# Editing an antibody against an acyl carrier protein

Our target is an acyl carrier protein from Katanobacteria: MSKYENQIKKIISLRAGVDVHEVTPATYFQDDLNIGEIELLEIISDIEEELKVEIKATGDEIQTVEDIINIVTDQLD

We start from this antibody Fv: VH: EVQLLESGPELVRLGASVKVSCKASGYTFTSTGVYWVKQSHGKSLEWIGYIYPKYDFASYNQKFKGKATLTVDKSSSTAFMHLNSLTSEDSAVYYCARGPFPKEESPIKSYWGQGTSVTVSS VL: DIVMTQAAPSVPVTPGESVSISCRSSKSFGGRRADMRRYWFLQRPGQSPQLLIYRVSNLQSGVPDRFSGSGSGTAFTLRISKVEAEDVGVYYCMQYANDDYTFGGGTKLDVK

The site is largely acidic. It includes target L14 to G17, Q30, and a stretch from L33 to E48, where a loop leads into a helix displaying I38 and L41 among glutamates.

Every structure and outcome here is computed, not measured. Numbering runs sequentially along each chain, and we compare each mutant with the parent, the best design so far.

## 1. Heavy-chain Y52→W / light-chain N98→T

Heavy-chain Y52 lies against target L41 and E42 and hydrogen-bonds to S45; light-chain N98 hydrogen-bonds to target N34. The pair of edits is predicted to be neutral. Tryptophan trades the S45 bond for packing, while threonine still holds N34's backbone, which may explain the tolerance.

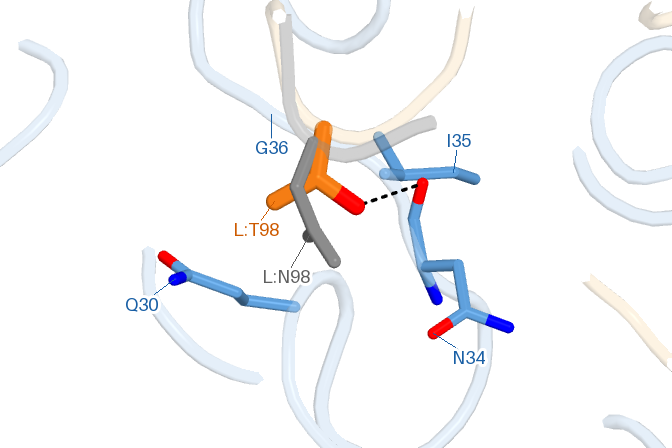
Light-chain N98→T near target Q30 and N34, with old side chains gray, new ones orange and target residues blue. Each close-up shows one of several predicted models, with close polar atoms joined by dashes; the discussion ignores those that don't recur across predictions.

## 2. Heavy-chain Y50→V / light-chain D99→Y

Heavy-chain Y50 touches target I38 and hydrogen-bonds to E42. Light-chain D99 bonds to the backbone of target E37 and I38. We get a large predicted loss, and the complex cannot be modelled reliably. Both edits remove polar anchors, so either could be responsible.

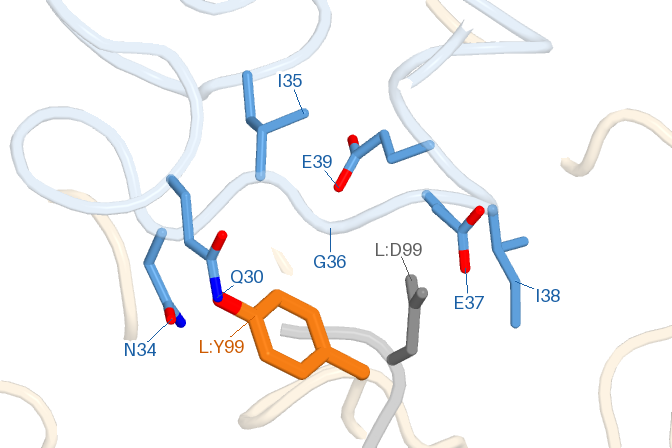
Light-chain D99→Y beside target G36 to E39.

## 3. Light-chain N98→H / D99→R

These CDR-L3 neighbours hold target N34 and G36 to I38. Replacing them is predicted to diminish binding sharply, leaving no trustworthy pose. Aspartate can accept hydrogen bonds from backbone amides at a helix's start; arginine probably cannot fill that role.

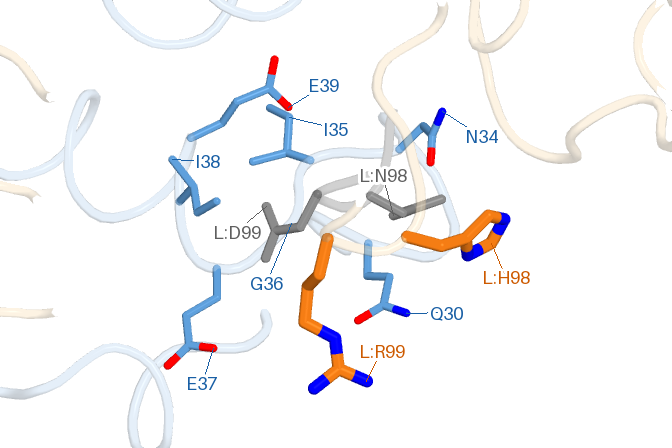
Light-chain N98→H / D99→R along target N34 to E39.

## 4. Heavy-chain G99→E / light-chain G31→S

Heavy-chain G99 grazes target E42, and light-chain G31 grazes target D31 and N34. Predicted binding holds level. Neither replacement engages much, suggesting peripheral positions, although salt bridges to target K10 and D46 disappear elsewhere.

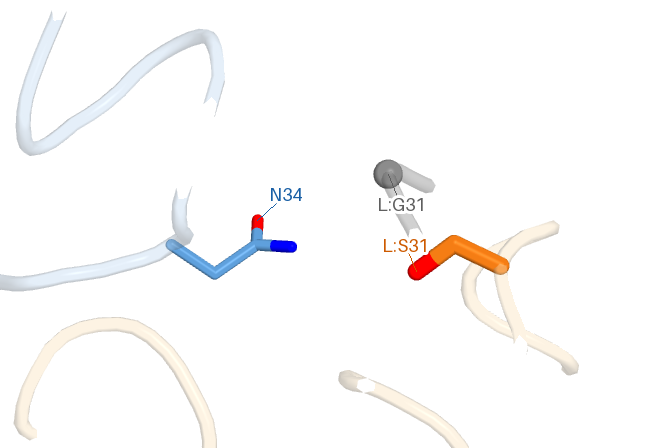
Light-chain G31→S near target N34, with the old binder overlaid on the new pose.

## 5. Light-chain R32→Q / D99→V

Light-chain R32 bonds to the backbone of target E22, and D99 to that of target E37 and I38. The mutant is predicted to be strongly deleterious, with no dependable pose. Valine's side chain cannot hydrogen-bond, so suspicion again falls on losing D99, though R32 changes too.

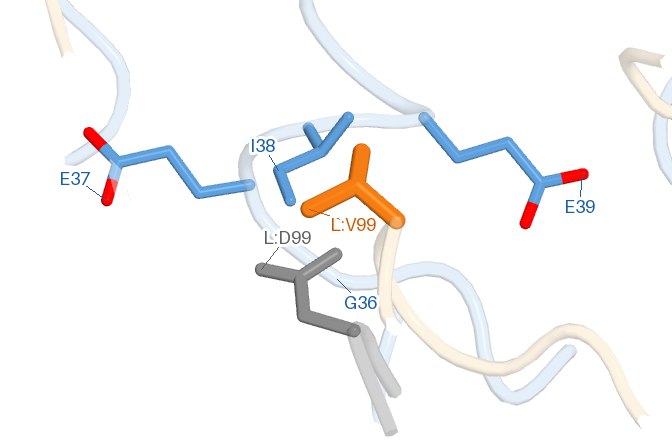
Light-chain D99→V near target G36 to E39, overlaid on the parent's pose.

## 6. Heavy-chain P100→E

This CDR-H3 proline rests on target R15 and E42. The edit is predicted to be neutral. Glutamate only brushes E42, but heavy-chain K54 and Y55 gain bonds to target S45, perhaps compensating.

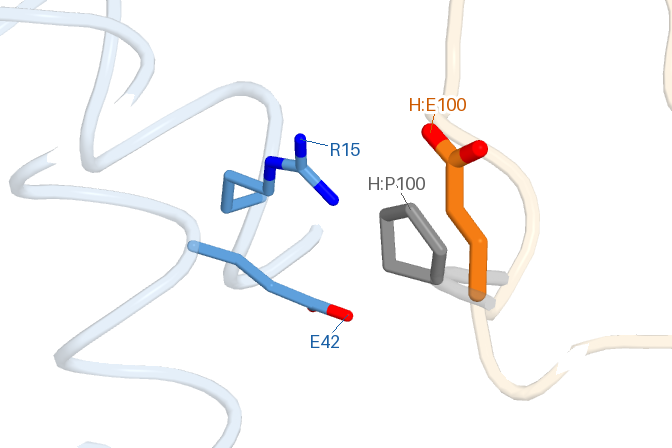
Heavy-chain P100→E with target R15 and E42.

## 7. Heavy-chain T32→N

This CDR-H1 threonine makes only glancing contact with target E42. Here we see a predicted gain, and the mutant becomes the parent. Asparagine finds no stable partner, and although heavy-chain Y55 now touches target S45, the contacts offer no clear explanation.

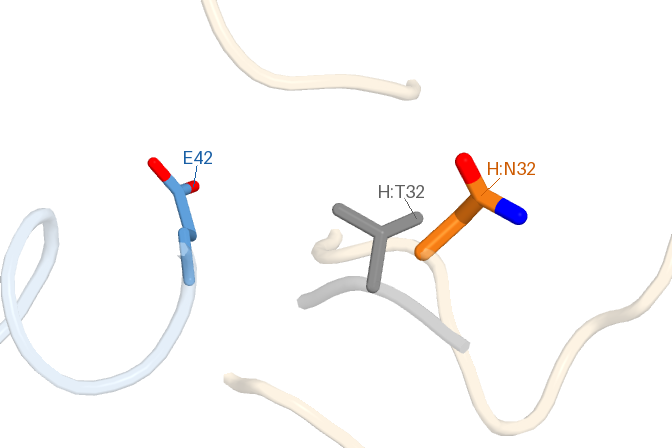
Heavy-chain T32→N near target E42.

## 8. Heavy-chain Y50→R / light-chain R55→I

Heavy-chain Y50 engages target I38 and E42, while light-chain R55 bonds to the backbone of target L14 and R15. The combination is predicted to diminish binding. The new arginine forms a salt bridge with E42, but isoleucine merely leans on target G17, and heavy-chain W47 leaves I38. Those losses may outweigh the charge pairing.

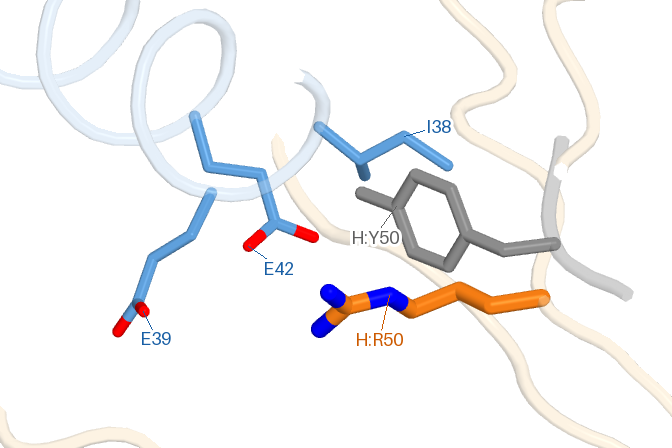
Heavy-chain Y50→R with target I38, E39 and E42.

## 9. Heavy-chain Y52→H / light-chain Y96→F

Heavy-chain Y52 contacts target E42 and S45; light-chain Y96 lies against target E39. Together the edits are predicted to be beneficial, and both carry forward. Phenylalanine keeps the E39 contact. Histidine touches the helix only lightly, possibly making room for CDR-H1: heavy-chain N32 and G33 now bond to target E42, and S31 to target S45. We cannot yet divide the credit.

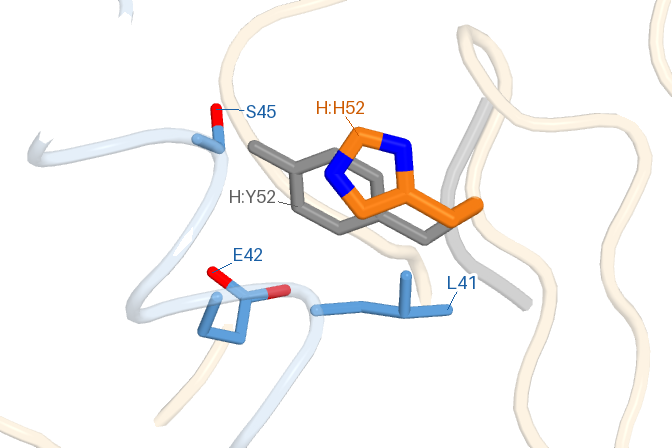
Heavy-chain Y52→H with target L41, E42 and S45.

## 10. Heavy-chain N32→T

In this parent, the asparagine hydrogen-bonds to target E42. Restoring threonine leaves predicted binding about the same. It makes that bond too, so either small polar residue seems adequate in this setting. The parent retains asparagine.

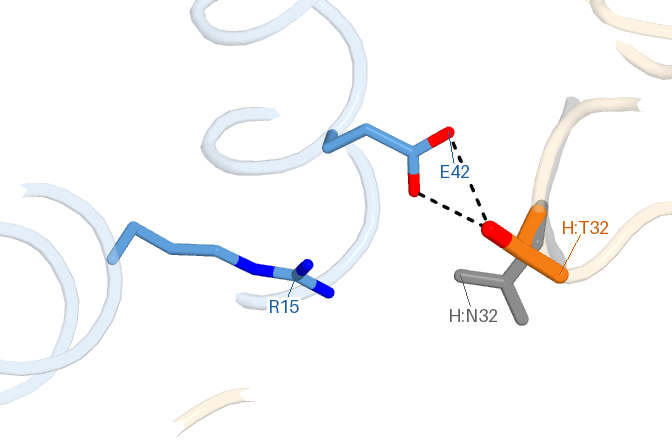
Heavy-chain N32→T with target R15 and E42.

## 11. Light-chain F96→Y

The phenylalanine sits against target E39, and this reversal returns its hydroxyl. The result is a predicted loss. Tyrosine adds a hydrogen bond to E39, but light-chain R32 and R37 lose packing on target D32 and N34, respectively. Perhaps the hydroxyl unsettles its neighbours. This supports a contribution from phenylalanine in mutant 9.

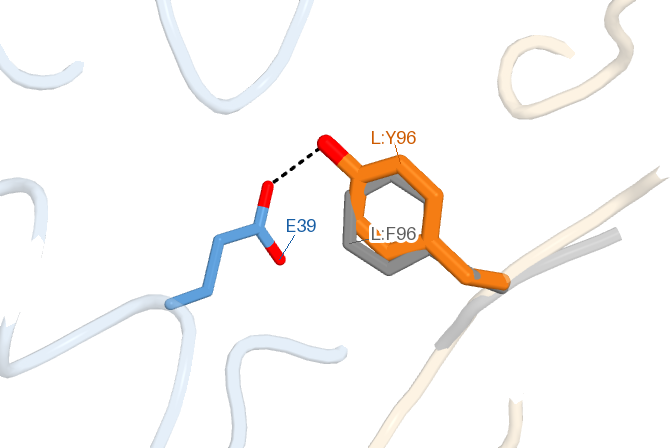
Light-chain F96→Y against target E39.

## 12. Heavy-chain N32→T / K103→Y

Heavy-chain N32 bonds to target E42, and K103 forms salt bridges with target D46 and E49. This mutant is predicted to boost binding and becomes the parent, with both edits. Threonine preserves its bond, while tyrosine settles onto target L14 and R15. Since N32→T alone was predicted to be neutral, tyrosine probably drives the gain, its ring packing worth more than exposed salt bridges.

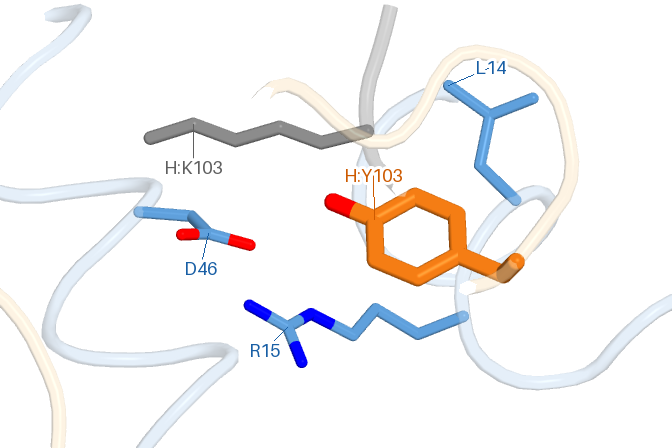
Heavy-chain K103→Y with target L14, R15 and D46, the old binder overlaid on the new pose.

## 13. Light-chain N98→S / D99→R

Light-chain N98 holds target N34. D99 bonds to the target backbone at E37 and I38, while sitting near E37's like charge. The predicted loss is large. Serine barely reaches the loop, and arginine makes no lasting contact. Backbone recognition seems to matter more here than opposite charge.

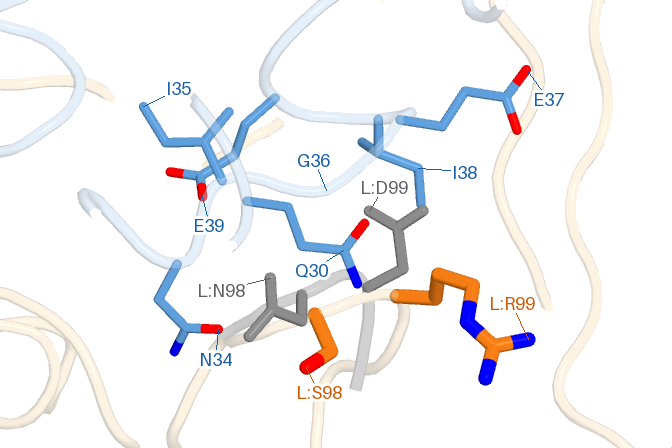
Light-chain N98→S / D99→R along target N34 to E39.

## 14. Heavy-chain E104→V

This glutamate just skims target L14. Valine is predicted to be deleterious. It gets no better purchase on L14, and heavy-chain Y103 loses target R15, so the edit may disturb the shape of CDR-H3.

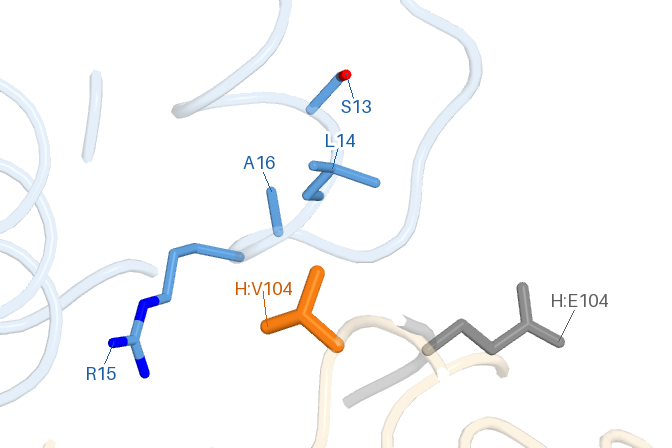
Heavy-chain E104→V near target S13 to A16.

## 15. Heavy-chain Y55→Q / light-chain N98→D

Heavy-chain Y55 covers target L41, S45 and E48, hydrogen-bonding to the last; light-chain N98 grips target N34. We find a predicted loss. Glutamine keeps L41 and reaches target A57's backbone but abandons S45 and E48. Aspartate bonds to target Q30, retaining only the backbone link to N34. Either retreat could be costly.

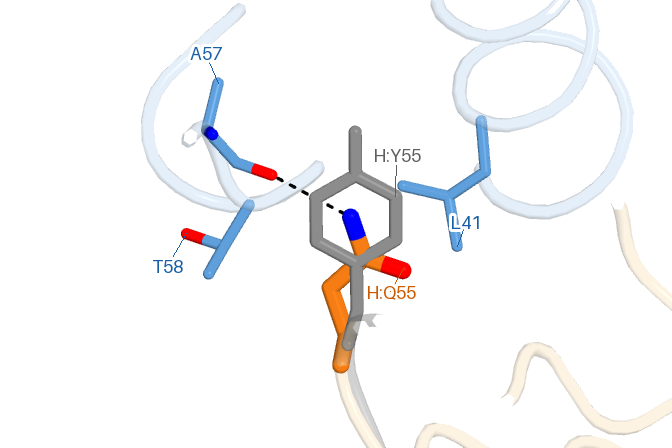
Heavy-chain Y55→Q with target L41, A57 and T58, the old binder overlaid on the new pose.

## 16. Heavy-chain Y103→L / light-chain N98→Q

Heavy-chain Y103 rests on target L14 and R15, and light-chain N98 bonds to target N34. These edits are predicted to diminish binding. Glutamine preserves the N34 contacts, whereas leucine shifts to target D46. Losing the ring is the likelier cause, though neither edit is tested alone.

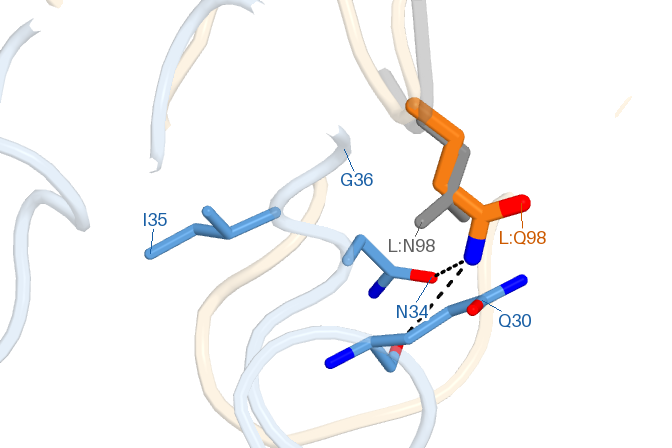
Light-chain N98→Q near target Q30 and N34.

## 17. Heavy-chain Y50→F

The tyrosine packs against target I38 and E42 and hydrogen-bonds to E42. Removing its hydroxyl brings a predicted loss. Phenylalanine keeps the packing, which points to the missing hydrogen bond as the cause.

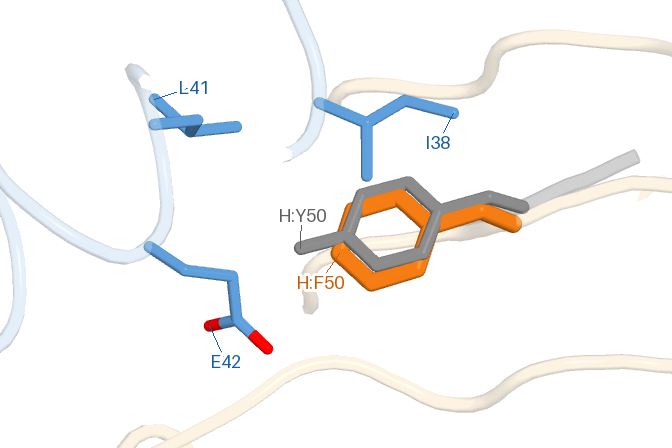
Heavy-chain Y50→F with target I38, L41 and E42.

## What this target wants

Mutant 12 is best overall, a large predicted gain over the start, with a confidently modelled interface. It carries heavy-chain Y52→H / K103→Y and light-chain Y96→F, with heavy-chain T32 restored.

Its sequence is: VH: EVQLLESGPELVRLGASVKVSCKASGYTFTSTGVYWVKQSHGKSLEWIGYIHPKYDFASYNQKFKGKATLTVDKSSSTAFMHLNSLTSEDSAVYYCARGPFPYEESPIKSYWGQGTSVTVSS VL: DIVMTQAAPSVPVTPGESVSISCRSSKSFGGRRADMRRYWFLQRPGQSPQLLIYRVSNLQSGVPDRFSGSGSGTAFTLRISKVEAEDVGVYYCMQFANDDYTFGGGTKLDVK

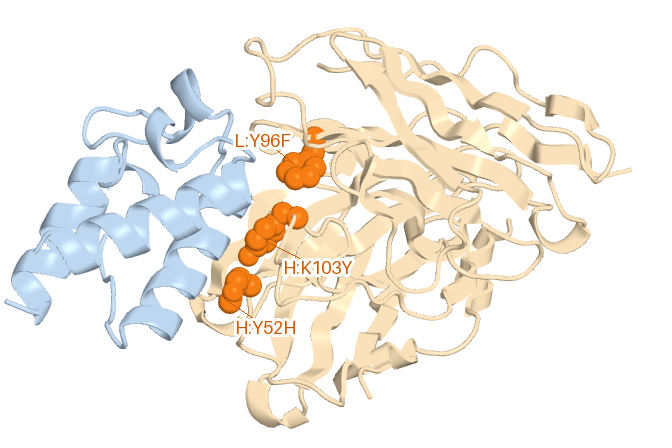
The final complex, with the target pale blue, the binder pale orange and side chains that differ from the start as orange spheres.

The predictions favor aromatic cover for the target's helix: heavy-chain W47 and Y50 and light-chain Y101 on I38, and heavy-chain H52, Y55 and F57 on L41. Target E42 favors hydrogen-bond donors, notably the heavy-chain Y50 hydroxyl, joined by threonine or asparagine at heavy-chain 32. Target L14 and R15 favor tyrosine at heavy-chain 103, and target E39 favors phenylalanine over tyrosine at light-chain 96.

They also favor keeping light-chain D99 against the target's E37 and I38 backbone, with N98 beside it on target N34. Every mutant replacing D99 shows a large predicted loss, although each carries a second edit.

What the predictions discourage is trading backbone hydrogen bonds for positive charge just because the target is acidic, or placing valine at heavy-chain 104 just because a target leucine is nearby.